The target is a DUF2283 domain-containing protein from the Terrabacteria group.

Target sequence: MKIRYFPDTDTLSIRLNDQPSTESEEVAPDVVIDFDADGGVVGLEIDLASSKVDLKALELSGFLTPAAISH

Starting nanobody, numbered sequentially along its chain: QWQLVESGGGLVQAGGSLRLSCTASGFTVSDNNMGWYRQTAGNEREWVAFIYRSGYTIYADSVKGRFTISRDNAKNTVYLQMNSLKPEDTAVYYCATRVGPRWRGRRGKIYWGQGTPVTVSS

A model of the two together, with the target as the first chain:
């Protein structure tokens, strides 16, 4: 699972895998879920993320392997 | 009316480079997931490169490290930079997106460009 913030689009990207999406749904304002052809969720994106998410704080727990953090 | 127009295809020697362009009209490329696909004779279209609305990019294994998808939002255009081209990259290249209602929009209408042919000679 890859979590990245893109400053130029102000979008928080959460990728469950690296498969292309064939369909998407905006399930709430500024929240889009991406689906594959089988209806499986491949990721989600949160627009205007700087106003919705505390980007300076992250808590991770319950992972089986230490998380890799990218800057 | 919503349209995608590809350009930049042609004949190139193996090891060469091409840049494909896909210009959208009727919708904004940065509001949508955009993809490049290719099709060889007698085969189904296969995805090649994909850019999510955020800017996150993914590539098919066959093109990783050689191809780069990008966009220029001011020009409403998506690019595919193809480097280190091989004869097996010979195909018609298509730009595509699925555009639908902003809210509750699943299974939006798919829009394909007309395709731009690329031939890589050995």
């Amino acid at each position: 699972m890859k979590i990245r913030y893109f400053p130029d689009t102000d979008t928080l990207s959460i990728r469950l895998n690296d498969q292309p999406s064939t369909e998407s749904e905006e399930v709430a304002p500024d929240v889009v879920i991406d689906f594959d052809a089988d209806g499986g969720v491949v990721g989600l994106e949160i627009d205007l993320a700087s106003s919705k998410v505390d980007l300076k704080a992250l808590e991770l727990s319950g992972f089986l392997t230490p998380a890799a953090i990218s800057h | 009316q919503w349209q995608l127009v590809e350009s930049g295809g042609g004949l190139v020697q193996a090891g060469g480079s091409l840049r494909l362009s896909c210009t959208a009209s009727g919708f904004t490329v940065s509001d949508n997931n955009m993809g490049w696909y290719r099709q060889t004779a007698g085969n189904e279209r296969e995805w090649v490169a994909f850019i999510y609305r955020s800017g996150y990019t993914i590539y098919a294994d066959s093109v990783k490290g050689r191809f780069t998808i990008s966009r220029d939002n001011a020009k409403n255009t998506v690019y595919l930079q193809m480097n280190s081209l091989k004869p097996e990259d010979t195909a018609v290249y298509y730009c595509a997106t699925r555009v639908g209602p902003r809210w509750r929009g699943r299974r939006g209408k798919i829009y394909w460009g007309q395709g731009t042919p690329v031939t890589v000679s050995s």

All structures and outcomes described here are computed predictions, and none has been measured in an experiment.

What happens when the binder takes S54Y and W103R? In CDR2, S54 rests against target F6, T11 and E45, hydrogen-bonding to E45 through its hydroxyl and to T9 and E45 through its backbone. In CDR3, W103 lies against target A28 and P29.

Result: The variant comes out behind the starting design in the prediction, with no reliable placement on the target. Tyrosine may crowd the serine's site, but losing the tryptophan could also matter.

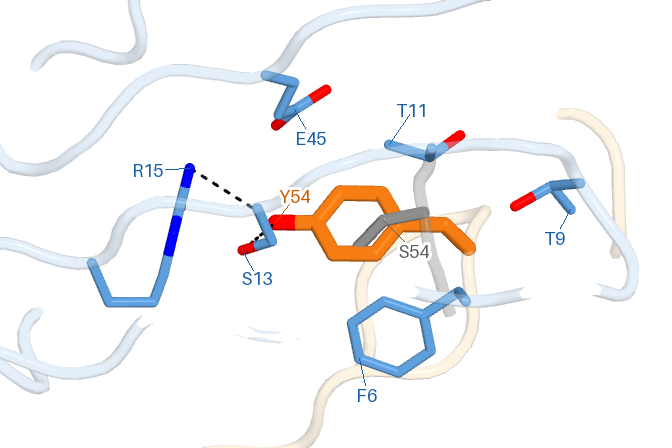
S54Y near target F6, T9, T11 and E45, with the old side chain gray, the new one orange and target residues blue. Here and below, any dashes link polar atoms that lie close in one sampled model; the text counts only contacts that most of the models share.

How does the starting design respond to Y56F with G105Y? Y56 in CDR2 contacts target F6 and R15 and hydrogen-bonds to D18, while G105 in CDR3 only grazes target S24 and E25.

Result: The pair is predicted to be helpful, and this variant becomes the incumbent, the design on which further substitutions are made. F56 gives up the hydrogen bond but spreads across target K2, R4, F6, S13 and R15, while Y105 still only grazes the surface. Shedding the hydroxyl may let ring 56 settle against the target's strands, although neither substitution is tested alone.

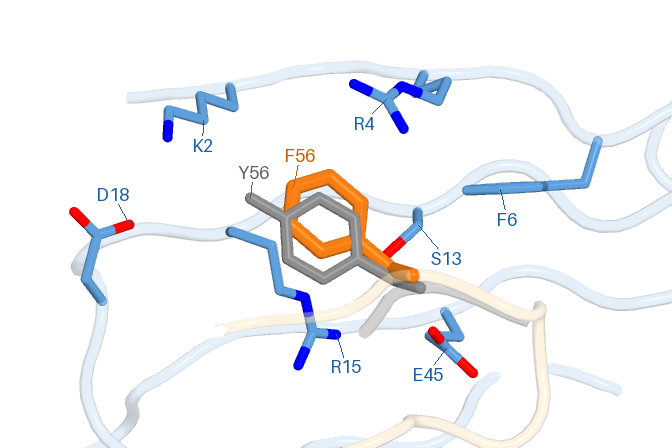
Y56F among target K2, R4, F6, S13, R15 and D18.

What do N33R and R106K do together? The binder's N33, in CDR1, hydrogen-bonds to target S24 and D34, and R106 in CDR3 leans on target E23.

Result: This variant falls far behind in the prediction and has no dependable bound arrangement. Arginine could complement target D34 in charge, but may be too long for a site that suits a short amide. The effect of R106K cannot be separated out.

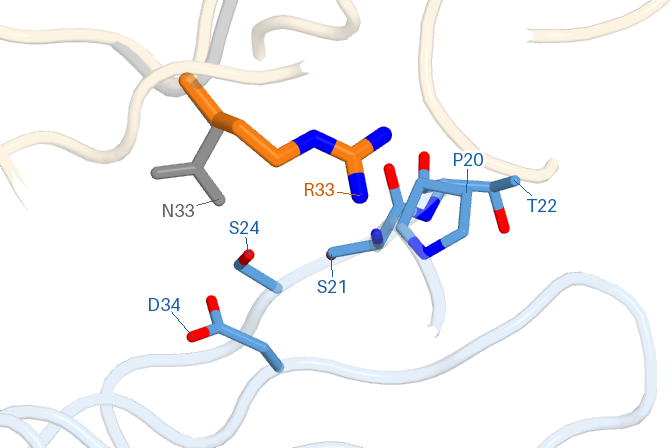
N33R, overlaid on the earlier design's pose, near target S21, S24 and D34.

How does N33D fare alongside R104F? The binder's N33 bonds to target S24 and D34, whereas R104 in CDR3 merely brushes target S24 and E25.

Result: The combination is predicted to be very harmful, and its position on the target is uncertain. Aspartate keeps asparagine's size but loses its hydrogen-bond donor and would put negative charge beside target D34. Removing R104's positive charge near an acidic surface may add to the cost.

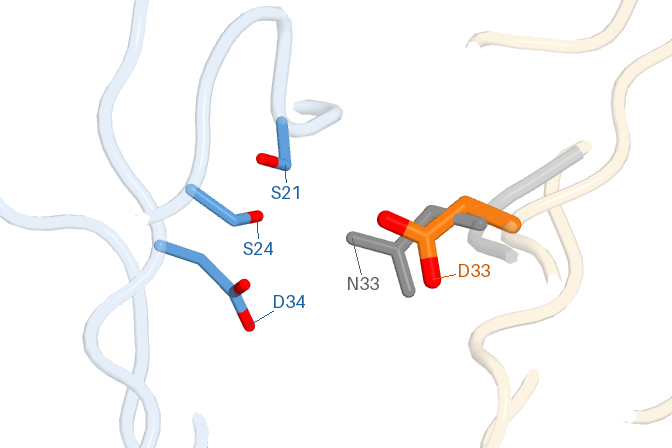
N33D beside target S21, S24 and D34.

What follows from R102K and I110F? Both positions lie in the binder's CDR3, and neither holds a consistent contact with the target in the incumbent.

Result: The variant comes out ahead in the prediction, and both substitutions are carried forward. K102 lightly touches target E26, and F110 just reaches target T22. Such faint contacts do not explain the gain or show which substitution supplies it.

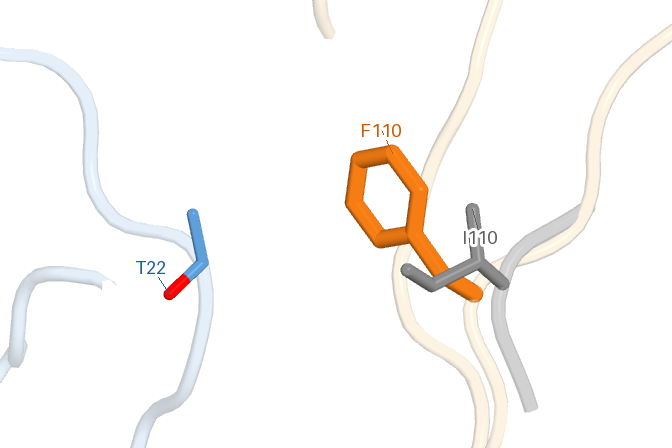
I110F next to target T22.

What is the effect of R53H with Y105L? R53 in CDR2 forms salt bridges with target E45 and D47 and rests on V32. In this incumbent, Y105 lies against target S24 and V32 and shares a backbone hydrogen bond with S24.

Result: The prediction puts this variant behind. H53 hydrogen-bonds to target E45 and D47, and L105 keeps the contacts with target S24, but neither reaches V32. Trading salt bridges for bonds from a mostly neutral histidine is a plausible cost, as is the reduced nonpolar contact.

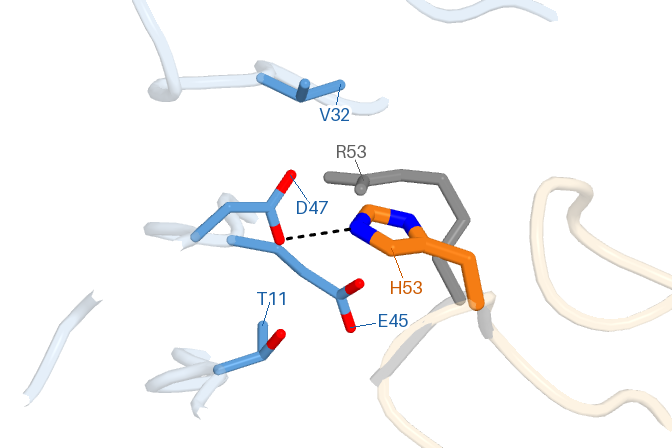
R53H with target T11, V32, E45 and D47.

What does Y105W do alone? It puts a larger ring in place of the binder tyrosine that meets target V32 and bonds to the backbone of S24.

Result: The substitution is predicted to be harmless but about neutral, so the incumbent keeps Y105. W105 lies against target E25 instead of the former partners. This suggests that the loop can exchange one modest set of contacts for another.

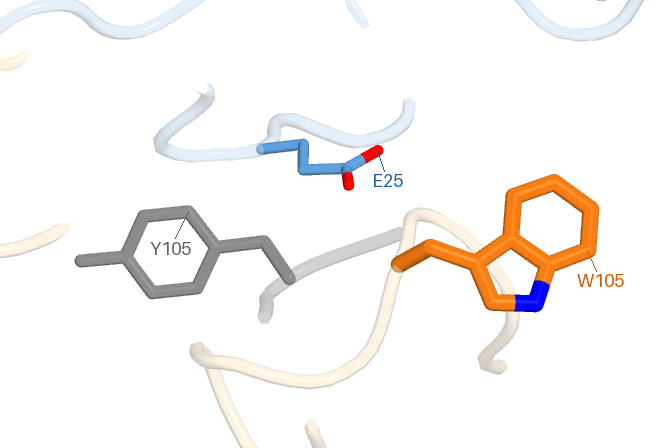
Y105W near target E25, with the old binder overlaid on the new pose.

What happens with R53S and Y105G? The binder's R53 pairs with target E45 and D47, Y105 contacts target S24, and both touch target V32.

Result: The variant lands far behind in the prediction, without a trustworthy docked structure. Serine has neither the reach nor the charge to replace the salt bridges, which is a likely cause. Glycine may also loosen CDR3.

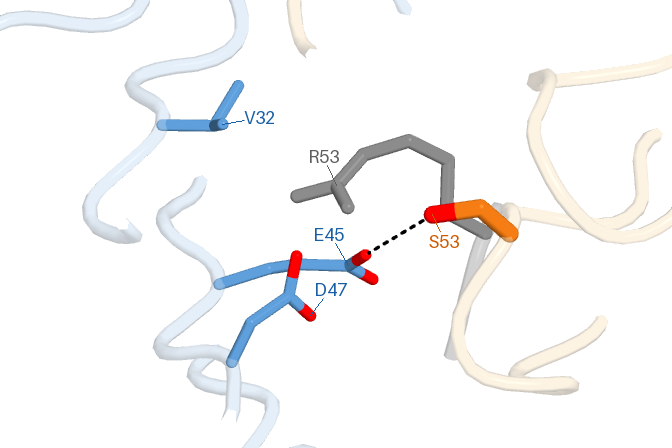
R53S facing target V32, E45 and D47.

How does the binder take F50W? F50, in CDR2, sits against P20 and S21 in a loop of the target.

Result: This substitution alone is predicted to be very harmful. No convincing complex emerges, so there are no new contacts to interpret. The space against the target loop probably accommodates a phenyl ring but not the larger indole.

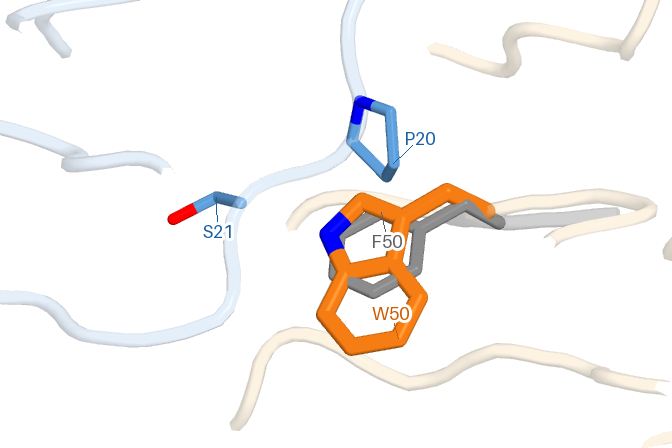
F50W against target P20 and S21.

What comes of combining S54V and R98Q? The binder's S54 sits by target F6 and T11 and bonds to T9 and E45. R98, in CDR3, hydrogen-bonds to the backbone of target T22 and lies along E23.

Result: In the prediction the pair comes out far behind, with no settled binding geometry. Valine replaces the hydroxyl with a branched, nonpolar group that may fit poorly beside target E45, though R98Q could share the blame.

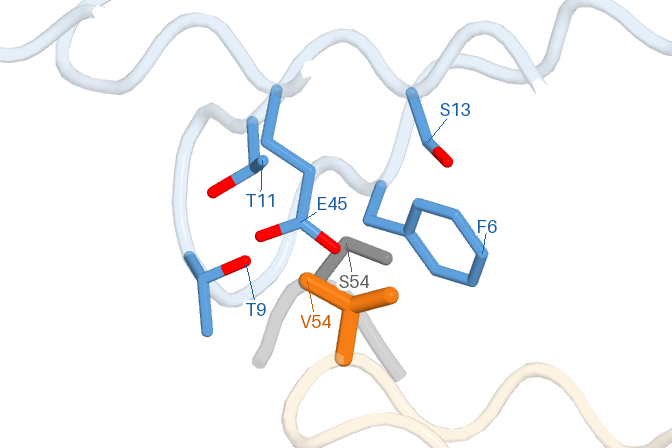
S54V among target F6, T9, T11 and E45.

Where do Y52K and R98Y leave the design? Y52 in CDR2 nestles against target R15, S21 and D34, hydrogen-bonding to R15 and to the backbone of Q19 and S21. The binder's R98 contacts target T22 and E23.

Result: Together they are predicted to be very harmful, and the binder cannot be placed with confidence. Lysine probably cannot reproduce the tyrosine's ring contacts and hydrogen bonds, and it would bring positive charge near target R15. The contribution of R98Y is unresolved.

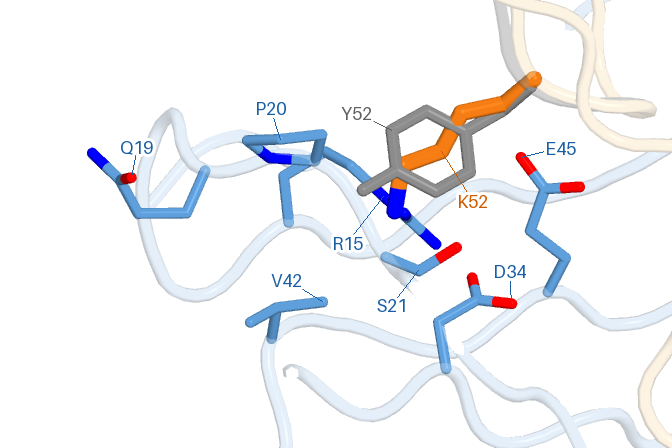
Y52K, overlaid on the earlier design's pose, near target R15, Q19, S21 and D34.

What about S54E with R98L? The binder's S54 offers its hydroxyl to target E45, and R98 bonds to the backbone of target T22.

Result: The variant comes out far behind the incumbent in the prediction, and its contacts cannot be read reliably. Glutamate would set a longer, negative side chain beside target E45, inviting repulsion, while leucine's side chain cannot hydrogen-bond. Either could contribute.

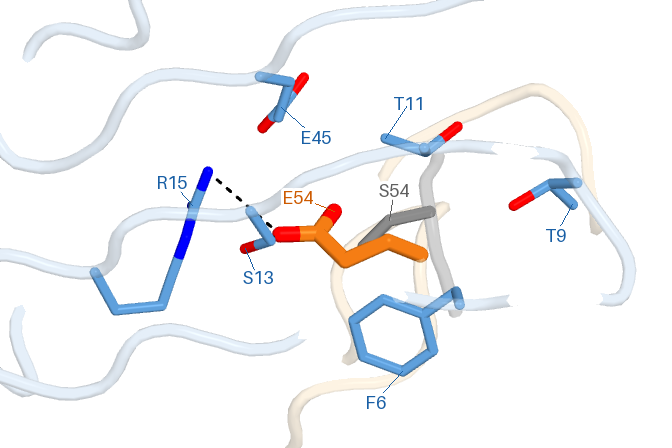
S54E near target F6, T11, S13, R15 and E45.

How does R53F fare by itself? The binder's arginine runs past target V32 to form salt bridges with E45 and D47.

Result: The substitution is predicted to be very harmful, leaving no well-defined complex. Phenylalanine could in principle cover a valine, but it cannot replace the bonds to the carboxylates. Polar pairing with these target acids therefore appears central to position 53.

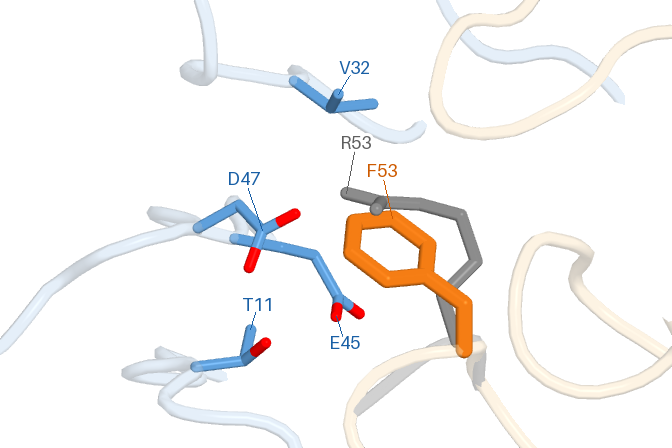
R53F beside target T11, V32, E45 and D47.

What does S54G change? It removes the binder side chain that touches target F6 and T11 and hydrogen-bonds to E45.

Result: Glycine comes out behind in the prediction. The backbone bonds to target T9 and E45 survive, but the side-chain contacts disappear, and binder Y105 no longer rests against target S24. Smallness alone seems insufficient, with serine's hydroxyl and snug fit both likely to count.

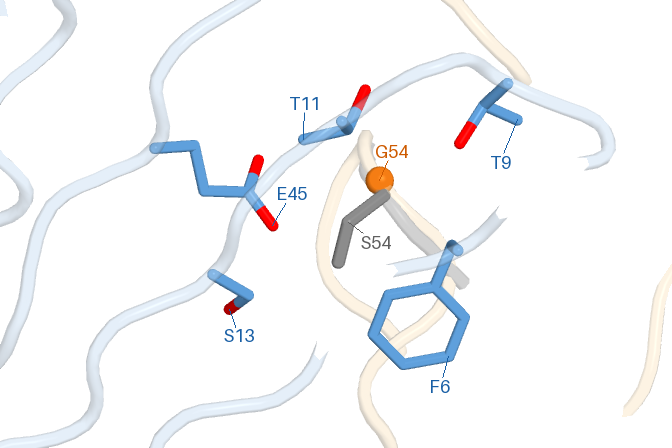
S54G with target F6, T9, T11 and E45.

What happens when R53K and R104K exchange arginines for lysines? In the incumbent, R53 forms salt bridges with target E45 and D47, and R104 pairs with target E25.

Result: Although charge is preserved, the variant falls far behind in the prediction and finds no secure orientation. Arginine's broad guanidinium group may span target E45 and D47 in a way lysine cannot, but the effect of R53K is not isolated here.

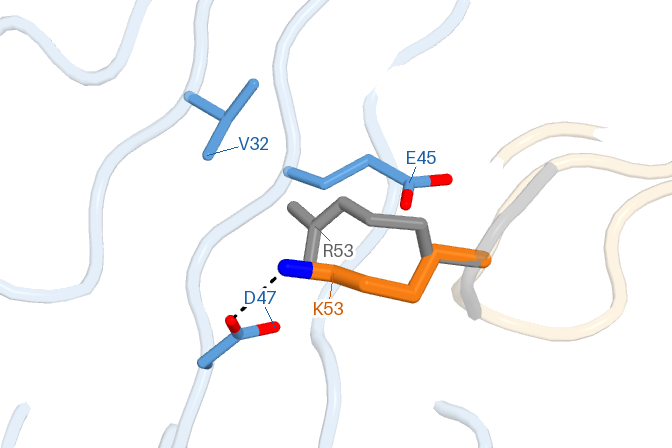
R53K facing target V32, E45 and D47.

How do S54W and F56L act together in CDR2? S54 bonds to target T9 and E45 beside F6 and T11, and F56 covers target K2, R4, F6, S13 and R15.

Result: The pair is predicted to be very harmful. W54 touches a broad patch, including target S13 and R15, but loses the hydrogen bonds to E45, while L56 retains only target F6 and R15. Binder N33 also loses its bonds to target S21 and D34, and binder Y52 slips off D34. The bulky indole may displace neighbouring parts of the interface, with leucine's smaller footprint possibly adding to the loss.

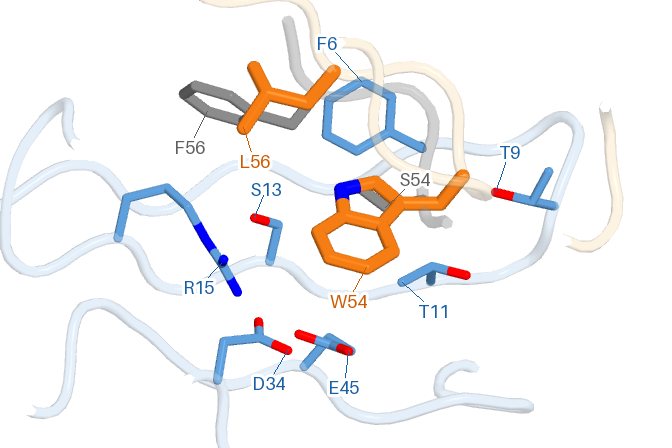
S54W and F56L near target F6, S13, R15, D34 and E45.

What does R98H do on its own? The binder's arginine hydrogen-bonds to the backbone of target T22 and rests along E23.

Result: Histidine comes out ahead in the prediction and joins the incumbent. H98 hydrogen-bonds to target S21 and fits against S21, T22 and E23. Elsewhere, binder P101 gains contact with target E26 and V32, and binder R107 gains a salt bridge to target E23, although Y105 stops resting against target S24. The compact ring may let CDR3 seat itself better along this acidic strand.

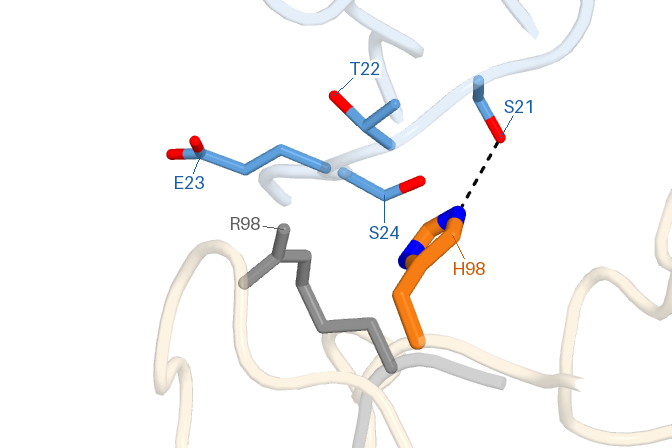
R98H beside target S21, T22, E23 and S24.

What is the effect of S54D? The binder's serine touches target F6 and T11 and hydrogen-bonds to T9 and E45.

Result: Aspartate is predicted to be very harmful, so the incumbent stands. D54 touches target F6 and E45 and bonds to S13, but the original hydrogen bonds are gone. Binder Y52 also loses its bond to target R15, F56 its contact with target S13, and R107 its contact with target E25. Repulsion between D54 and the nearby target E45 probably unsettles the interface.

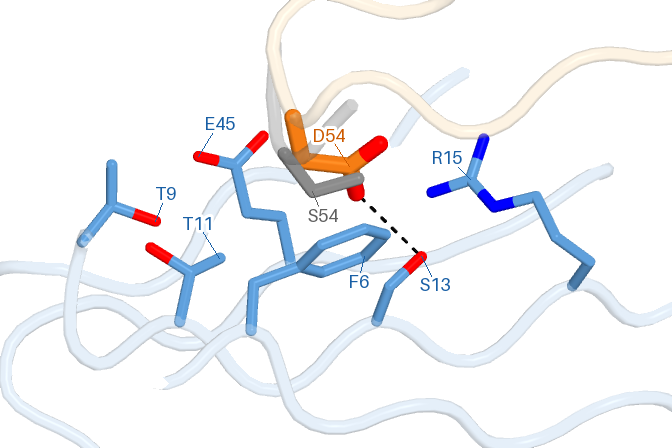
S54D among target F6, S13, R15 and E45.

The best design overall carries Y56F, R98H, R102K, G105Y and I110F. It comes out far ahead of the start in the prediction, with a confidently modelled interface.

Final sequence: QWQLVESGGGLVQAGGSLRLSCTASGFTVSDNNMGWYRQTAGNEREWVAFIYRSGFTIYADSVKGRFTISRDNAKNTVYLQMNSLKPEDTAVYYCATHVGPKWRYRRGKFYWGQGTPVTVSS

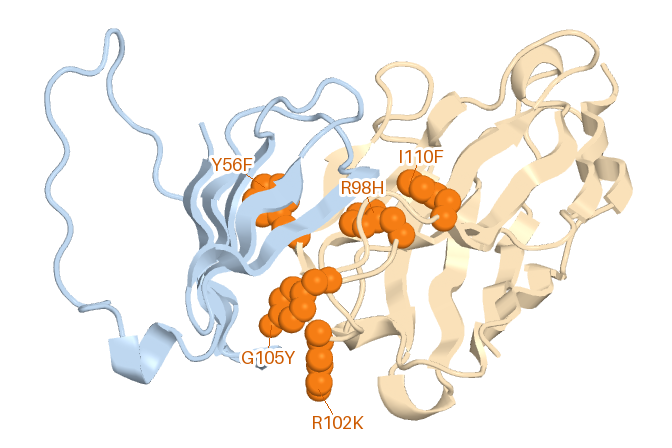
The whole final complex, with the target pale blue, the binder pale orange and side chains that differ from the start as orange spheres.

Against this target, the predictions favor a closely fitted CDR2. That means phenylalanine at 50 against target P20 and S21, tyrosine at 52 bonding to target R15 and the adjoining loop, arginine at 53 bridging target E45 and D47, and serine at 54 bonding to target E45. They also favor a short, neutral amide at binder position 33 beside target D34, and phenylalanine at 56 across the target's strands, although the evidence for 33, 52 and 56 comes from paired substitutions. Binder W47, I58 and K64 contact the target's D18 to P20 stretch but are untested.

In CDR3, the predictions favor histidine at 98, with P101 and the positive R107 lying along the target's acidic E23 to E26 strand and F110 against target T22. Position 105 accepts tyrosine or tryptophan. The choices to avoid in the binder are a larger ring at 50, replacing the arginine at 53, and removing or enlarging the side chain at 54. Negative charge facing target E45, and probably D34, is also disfavored.